Our target is a KTSC domain-containing protein from an uncultured Caudovirales phage. The site we are looking at combines a short strand, a helical face and the loops beside them.

Here is the target sequence: MAIKKAIPTDIYDEDGNMIRIEFHDGSGEHILDALWDDRDEQTSENRTEFRKWAYHMMMQKDYKVDM

The binder is a nanobody, which starts as: EVQLVESGGGLVQPGGSLRLSCAASGRTDSIFGVGWFRQAPGKGRELVASILLVGDSTYYPDSVEGRFTISRDNAKRMVYLQMNSLRAEDTAVYYCAAAREDPYRRAIMYWGQGTQVTVSS

Predicted complex (target, then binder):
């Protein structure tokens, strides 16, 4: 079986707050959104770890995240 | 919504052990993954363990492999992090994290409030 790719796109609001990461496959089809919990503090550190958790989640769902 | 509450942190000498607990409440039935992150002073959070609830697949980065073990108790809705052979570099606030899938192909990413682990002589 070929390993499926997941291509992330970070989505921010107009104030620079992380909203979500959209994952699409190599053909551009939508796979899944990883959503920010709005109760969490918006810092560059928290956004980085959110991204790491979301990428790890996709890998555990049999995707290879391609940045 | 999901609430995550960590416990079990404390002060421990190098070489010692601690067991952290993460209690999940709320809409926990669609949680599919849980992880532990840590945040040392002046750094961002880093993943140190994760578990998929389907198949109990686990992941650890090299920095903790062989020393940390993630586990779960489904009946109690608890996830644990067993930390052995602790080092000063393990000093950090430890956070539980969870991913809950909804019916619209969205995974909501939750965090707990953190519990302090201090490894010092």
């Amino acid at each position: 079986m070929a390993i499926k790719k997941a291509i992330p796109t970070d989505i921010y609001d107009e104030d620079g707050n992380m909203i979500r990461i959209e994952f699409h496959d190599g053909s551009g089809e939508h796979i899944l959104d990883a959503l920010w919990d709005d109760r969490d503090e918006q810092t560059s550190e928290n956004r980085t770890e959110f991204r790491k958790w979301a990428y790890h989640m996709m890998m555990q769902k049999d995707y290879k995240v391609d940045m | 919504e999901v609430q995550l509450v960590e416990s079990g942190g404390g002060l421990v000498q190098p070489g010692g052990s601690l067991r952290l607990s993460c209690a999940a409440s709320g809409r926990t039935d669609s949680i599919f993954g849980v992880g532990w992150f840590r945040q040392a002073p002046g750094k961002g959070r880093e993943l140190v363990a994760s578990i998929l609830l389907v198949g109990d697949s686990t992941y650890y980065p090299d920095s903790v492999e062989g020393r940390f073990t993630i586990s779960r108790d489904n009946a109690k809705r608890m996830v644990y992090l067993q930390m052995n052979s602790l080092r000063a570099e393990d000093t950090a606030v430890y956070y539980c994290a969870a991913a809950r899938e909804d019916p619209y192909r969205r995974a909501i990413m939750y965090w707990g409030q953190g519990t302090q682990v201090t490894v010092s002589s």

Residues are numbered sequentially along each chain, not by an antibody scheme. Every structure and every change in binding comes from computation, with nothing measured at the bench.

In the starting model, the binder's CDR3 loop pairs backbone to backbone with the target strand at Asp33 and Leu35. Binder Phe37, Leu47, Ser50, Ala97 and Met109 gather around target Trp53, while binder Glu101 forms a salt bridge with target Lys61. Each mutant is built from, and compared with, the best design so far, which we will call the incumbent.

We begin with Leu52 to Phe, Ile108 to Met and Tyr110 to His. Leu52, in CDR2, rests on target Gln60; in CDR3, Ile108 lies against target Leu35 and Tyr110 grazes target Asp37 and Arg39. Together, the replacements are expected to reduce affinity. No reliable pose emerges, so we cannot assign the blame.

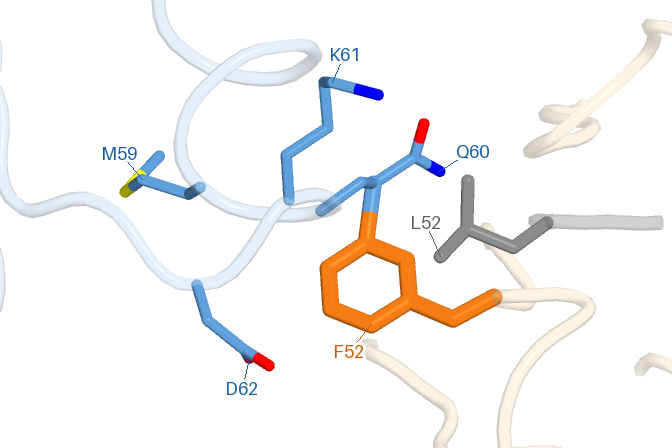
Leu52 to Phe, with the old side chain in gray, the new one in orange and target Met59, Gln60, Lys61 and Asp62 in blue. Throughout, dashed lines are the polar contacts of just the one model drawn; some don't hold up in repeat predictions, and the text doesn't count them.

Next comes Ile51 to Leu, at a CDR2 position that only brushes target Gln60. The modelled interface improves, and this mutant becomes the incumbent. Leucine makes the same faint contact, while elsewhere binder Glu1 settles against target Arg39. The local contacts do not explain the gain.

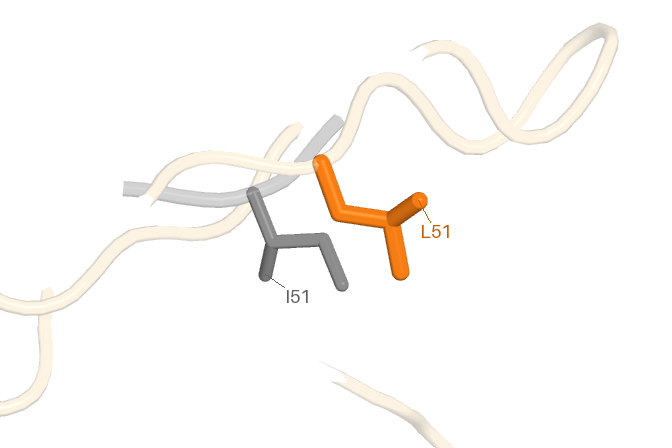
Ile51 to Leu, with no target residue near enough to be drawn.

Now take Val34 to Ala, Met109 to Ile and Tyr110 to Phe. Val34, in CDR1, hardly reaches target Trp53, and Tyr110 leans on target Asp37. Met109 nestles among target Ala34, Phe50, Trp53 and Met57, and pairs with the backbone of target Leu35. The modelled interaction gets weaker. The pose shifts, Ile109 keeps only target Trp53, Phe110 has no steady partner and binder Ala34 stays marginal. Lost packing and pairing at position 109 may contribute, though no replacement is isolated.

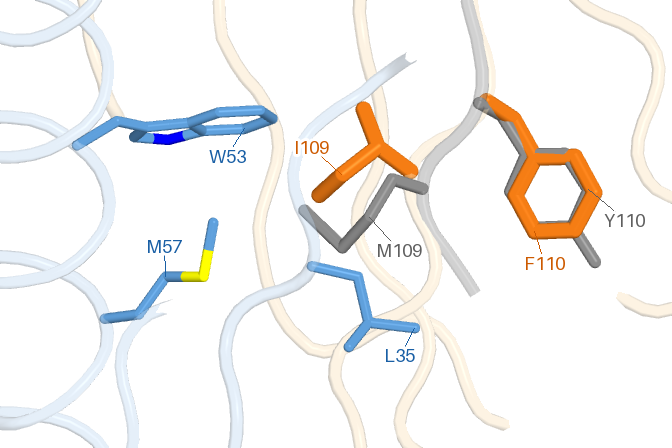
Met109 to Ile and Tyr110 to Phe near target Leu35, Trp53 and Met57, with the old binder laid onto the new pose.

Consider Arg105 to Gly, in CDR3. The arginine lies across target His30 and Leu32, hydrogen bonds to the His30 backbone, and pairs its own backbone with target Asp33. This replacement is predicted to diminish binding. Glycine retains just the backbone pairing, and the nanobody shifts, gaining bonds to target Glu45 and Asn46 but losing contacts with target Arg39 and Lys61. Perhaps the side chain steadies this particular incumbent's pose.

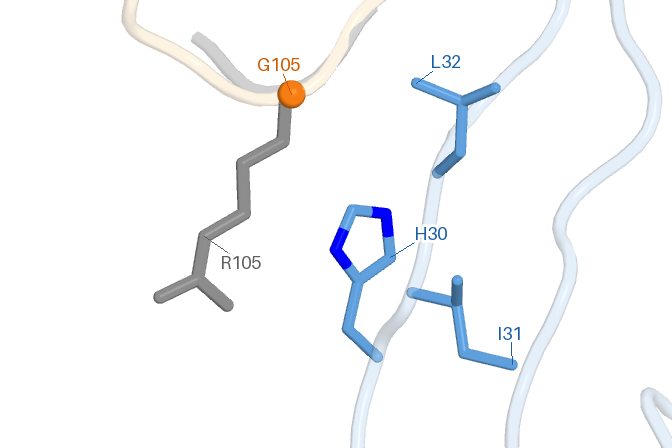
Arg105 to Gly beside target His30, Ile31 and Leu32.

Over in CDR1 we have Phe32 to Tyr, where the original ring sits against target Met57 and Lys61. The modelled interface deteriorates sharply, and the binder can no longer be placed with confidence. Tyrosine adds only a hydroxyl, so one possibility is that this spot lacks the room or a partner for it.

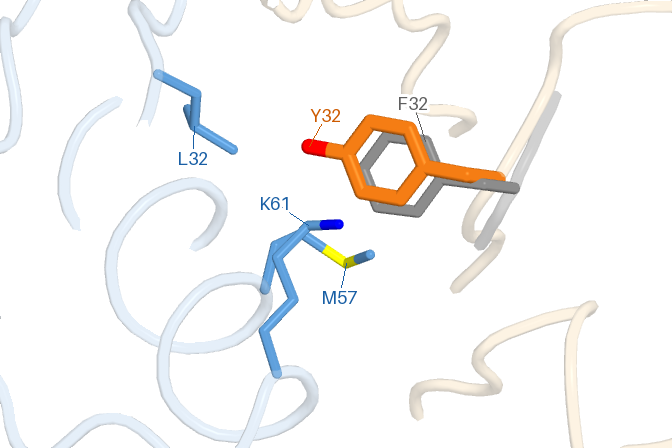
Phe32 to Tyr with target Leu32, Met57 and Lys61.

The next mutant combines Gly35 to Trp with Arg105 to Trp. Gly35, in CDR1, just reaches target Trp53, while Arg105 engages target His30, Leu32 and Asp33. The pair is expected to reduce affinity greatly. There is no dependable pose to inspect; crowding by either large ring is a reasonable guess.

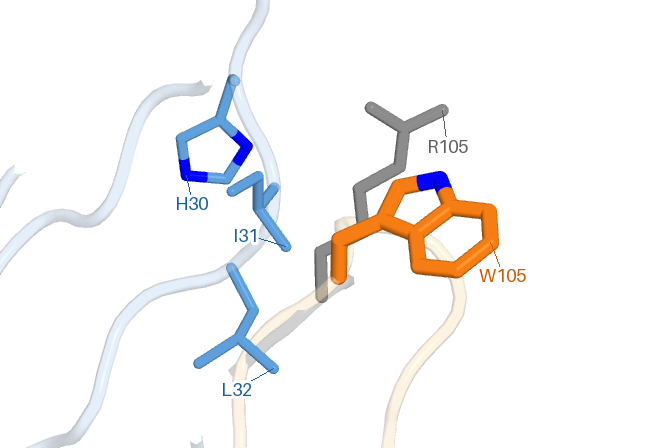
Arg105 to Trp alongside target His30, Ile31 and Leu32.

What about Arg106 to Met? This CDR3 arginine rests against target Leu35. The replacement is predicted to be very harmful, and leaves no trustworthy pose. Methionine should also be able to pack against leucine, so that contact does not explain the loss. The charge may matter to the loop in some other way.

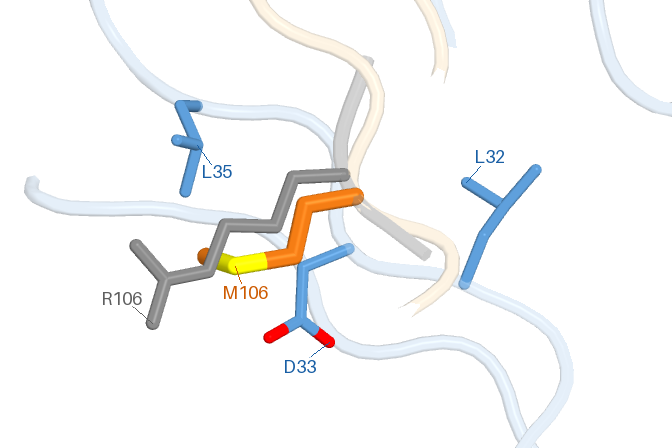
Arg106 to Met with target Leu32, Asp33 and Leu35.

We turn to Phe32 to Ile together with Met109 to Pro. Phe32 touches target Met57 and Lys61, while Met109 reaches the hydrophobic cluster around target Trp53 and bonds to the target Leu35 backbone. The combination is predicted to boost binding, and both replacements carry forward. Ile32 keeps target Met57, and Pro109, which has no amide hydrogen to donate, gives up the backbone bond and lies against target Leu35 and Asp37.

The pose also moves. Binder Gly44 now bonds to target Glu45, and binder Arg45 to target Asn46 and Asp40, while the binder's N-terminus lets go of target Arg39 and its Gln39 of target Glu45. The new seating may outweigh the losses, but neither replacement can take sole credit.

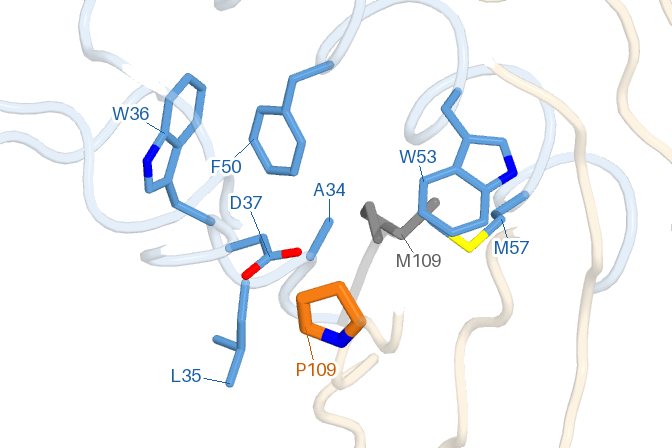
Met109 to Pro among target Ala34, Leu35, Trp36, Asp37, Phe50, Trp53 and Met57.

Within CDR3, we now have Tyr104 to Leu, Ala107 to Pro and Pro109 to Ile. Tyr104 skims target His30, and Pro109 meets target Leu35 and Asp37. Ala107 touches target Leu32 and pairs with the backbone of target Asp33 and Leu35. The modelled interaction gets much weaker, with no credible pose. Proline at 107 would plausibly interrupt the strand pairing, although the other replacements may share responsibility.

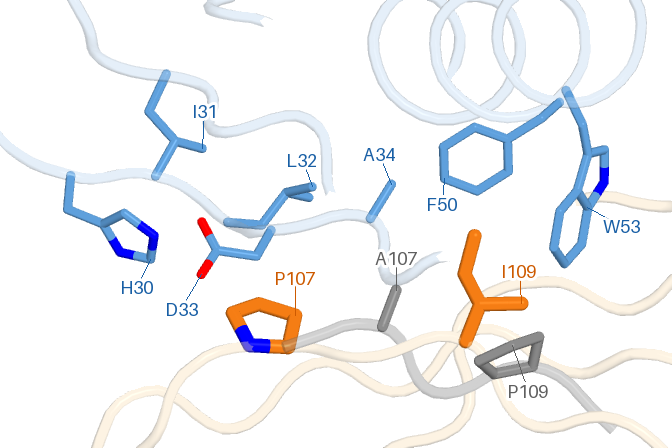
Ala107 to Pro and Pro109 to Ile, with target His30 through Ala34, Phe50 and Trp53.

Back in CDR2, Leu53 to Gln alters a residue with no consistent target contact. It is predicted to be harmless but no help, so the incumbent stays. The glutamine only grazes target Gln60, presumably too lightly to matter.

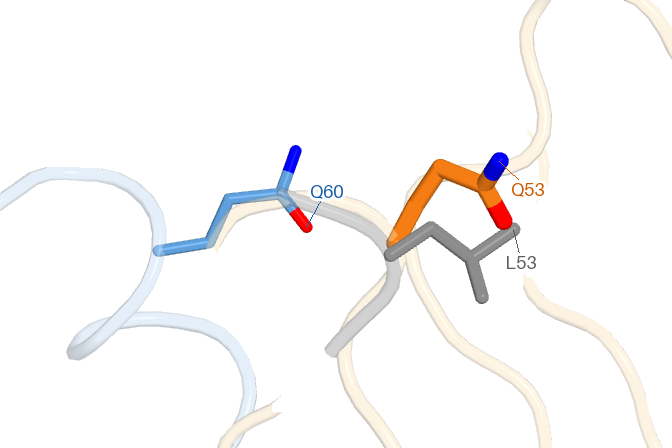
Leu53 to Gln near target Gln60.

Another mutant pairs Ala98 to Val with Arg105 to Phe. Ala98, in CDR3, sits at the fringe of target Trp53; Arg105 currently contacts target His30, Ile31 and Asp33. Expected affinity is about the same, and neither replacement is kept. Val98 remains peripheral, Phe105 holds only the backbone bond to target Asp33, and CDR2 trades some contacts for others. This hints that the arginine side chain matters little in this incumbent.

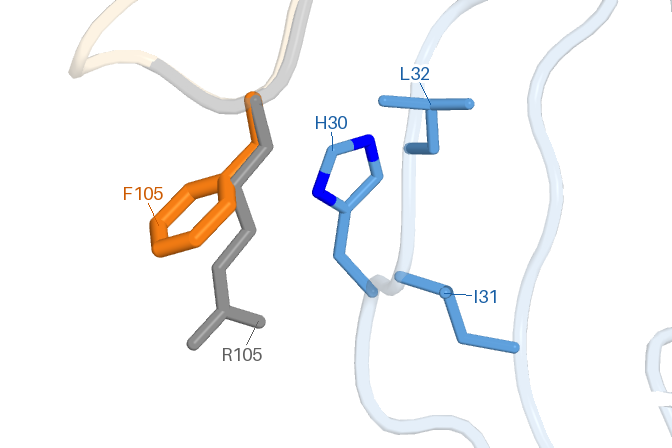
Arg105 to Phe next to target His30, Ile31 and Leu32.

Now look at Gly33 to Gln in CDR1, where the glycine scarcely meets target Trp53. This is expected to enhance affinity, giving us a new incumbent. Gln33 lies against target Trp53 and Met57 and hydrogen bonds to the Trp53 backbone. Glutamine probably suits the spot because its methylene groups fill space beside hydrophobic residues while its polar tip finds a partner.

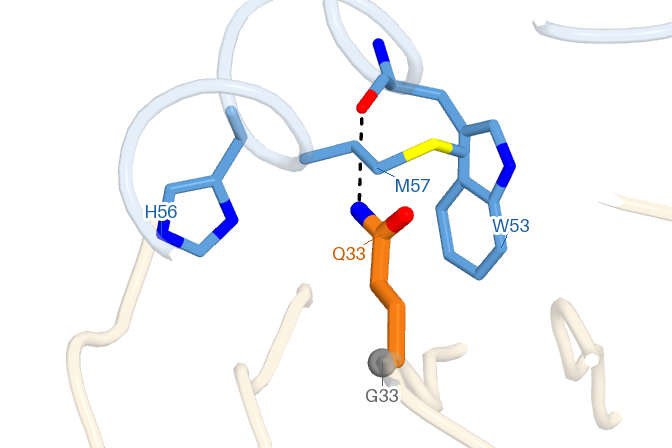
Gly33 to Gln with target Trp53, His56 and Met57.

On this background we revisit Arg105 to Gly, with the arginine again engaging target His30, Leu32 and Asp33. The modelled interaction is essentially unchanged, and the incumbent stands. Glycine preserves the backbone bond to target Asp33, and this time the pose holds. The replacements adopted in between may have made the side chain dispensable.

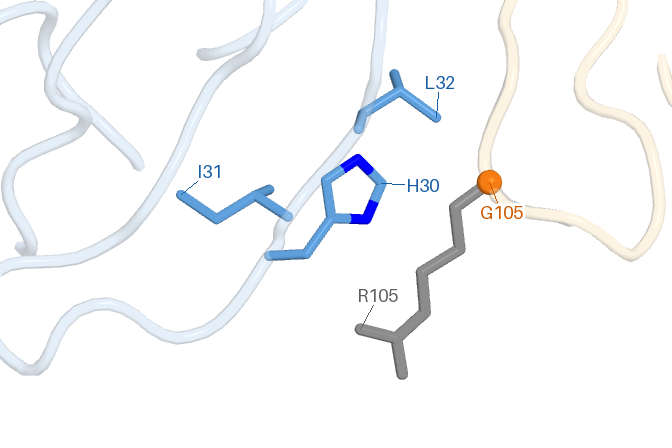
Arg105 to Gly, shown with target His30, Ile31 and Leu32.

Then we have Leu53 to Gln, Val54 to Lys and Arg105 to Gly together. In CDR2, Leu53 has no steady partner and Val54 brushes target Gln60; Arg105 has the contacts we just saw. The modelled interface improves, and all three are adopted. Gln53 and Lys54 make backbone hydrogen bonds to target Gln60, and Lys54 also packs there and forms a salt bridge with target Asp62. Gly105 keeps its strand pairing. Since the other two replacements were each neutral alone, the lysine is the likeliest contributor, though it is never tested by itself.

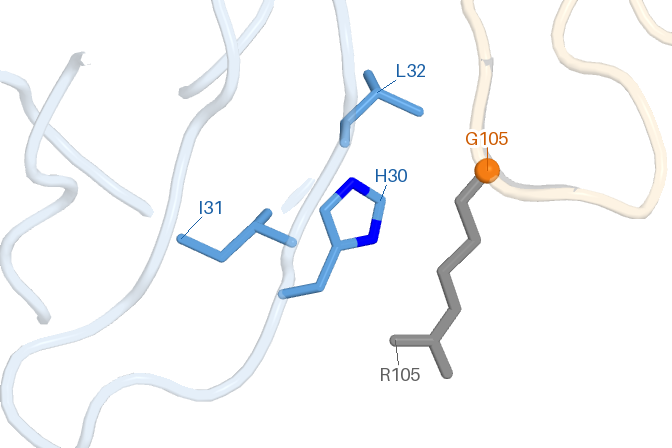
Arg105 to Gly in the triple mutant, beside target His30, Ile31 and Leu32.

Take Leu51 to Tyr with Ala107 to Leu. Leu51 lightly touches target His56, while Ala107 fits against target Leu32 and Met57 and pairs with the target strand. This mutant is predicted to diminish binding severely. Yet Leu107 keeps those contacts and adds target Ala34, and Tyr51 remains on the margin. The contacts offer little explanation; the extra bulk might cause strain at either position.

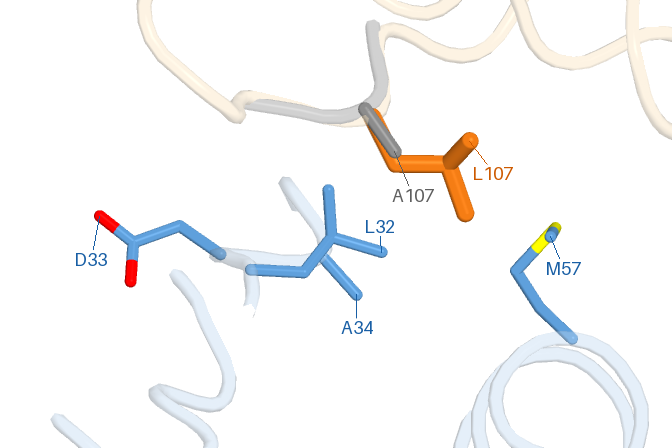
Ala107 to Leu with target Leu32, Asp33, Ala34 and Met57.

We move to Tyr59 to Met, in CDR2, where the ring rests on target His56. The modelled interface neither improves nor deteriorates appreciably, so tyrosine stays. Methionine keeps target His56 and also reaches target Lys52, which suggests that a flexible hydrophobic chain can stand in for the ring.

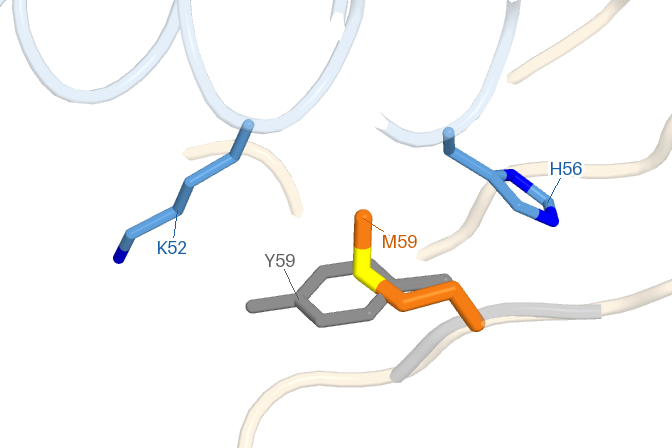
Tyr59 to Met near target Lys52 and His56.

The best design overall therefore carries Phe32 to Ile, Gly33 to Gln, Ile51 to Leu, Leu53 to Gln, Val54 to Lys, Arg105 to Gly and Met109 to Pro. It is predicted to bind far better than the starting nanobody, with a confidently modelled interface.

Its sequence is: EVQLVESGGGLVQPGGSLRLSCAASGRTDSIIQVGWFRQAPGKGRELVASLLQKGDSTYYPDSVEGRFTISRDNAKRMVYLQMNSLRAEDTAVYYCAAAREDPYGRAIPYWGQGTQVTVSS

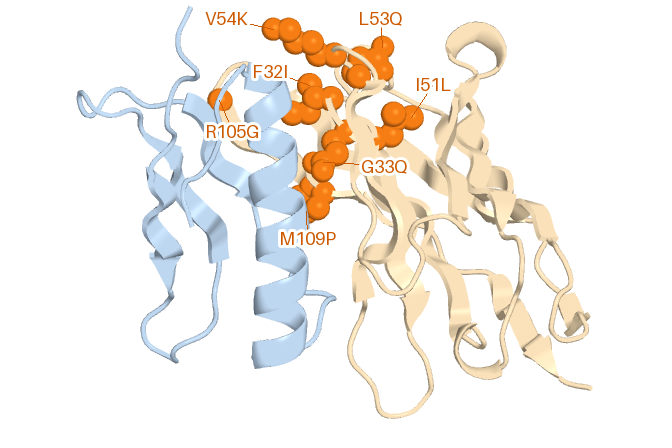
The whole final complex, with the target in pale blue, the binder in pale orange and side chains that differ from the start as orange spheres.

So what does this target want? The predictions favor a CDR3 whose backbone, at positions 105 and 107, pairs with target Asp33 and Leu35. They favor keeping Arg106, a small Ala107 and an acidic Glu101 opposite target Lys61, with proline at 109 accompanied by isoleucine at 32. In the later designs, position 105 needs no side chain.

On the helical face, they favor enclosing target Trp53 with binder Phe37, Leu47 and small neighbors, plus a glutamine at 33 that both packs and hydrogen bonds. CDR2 does well with leucine at 51 and 52, tyrosine or methionine at 59 against target His56, and Gln53 and Lys54 reaching target Gln60, the lysine also pairing with target Asp62.

As for what to avoid in the binder, the predictions argue against tyrosine at 32 and methionine at 106. Less certainly, because these came in combinations, they disfavor proline or leucine at 107, isoleucine at 109, tryptophan at 35 or 105, and tyrosine at 51.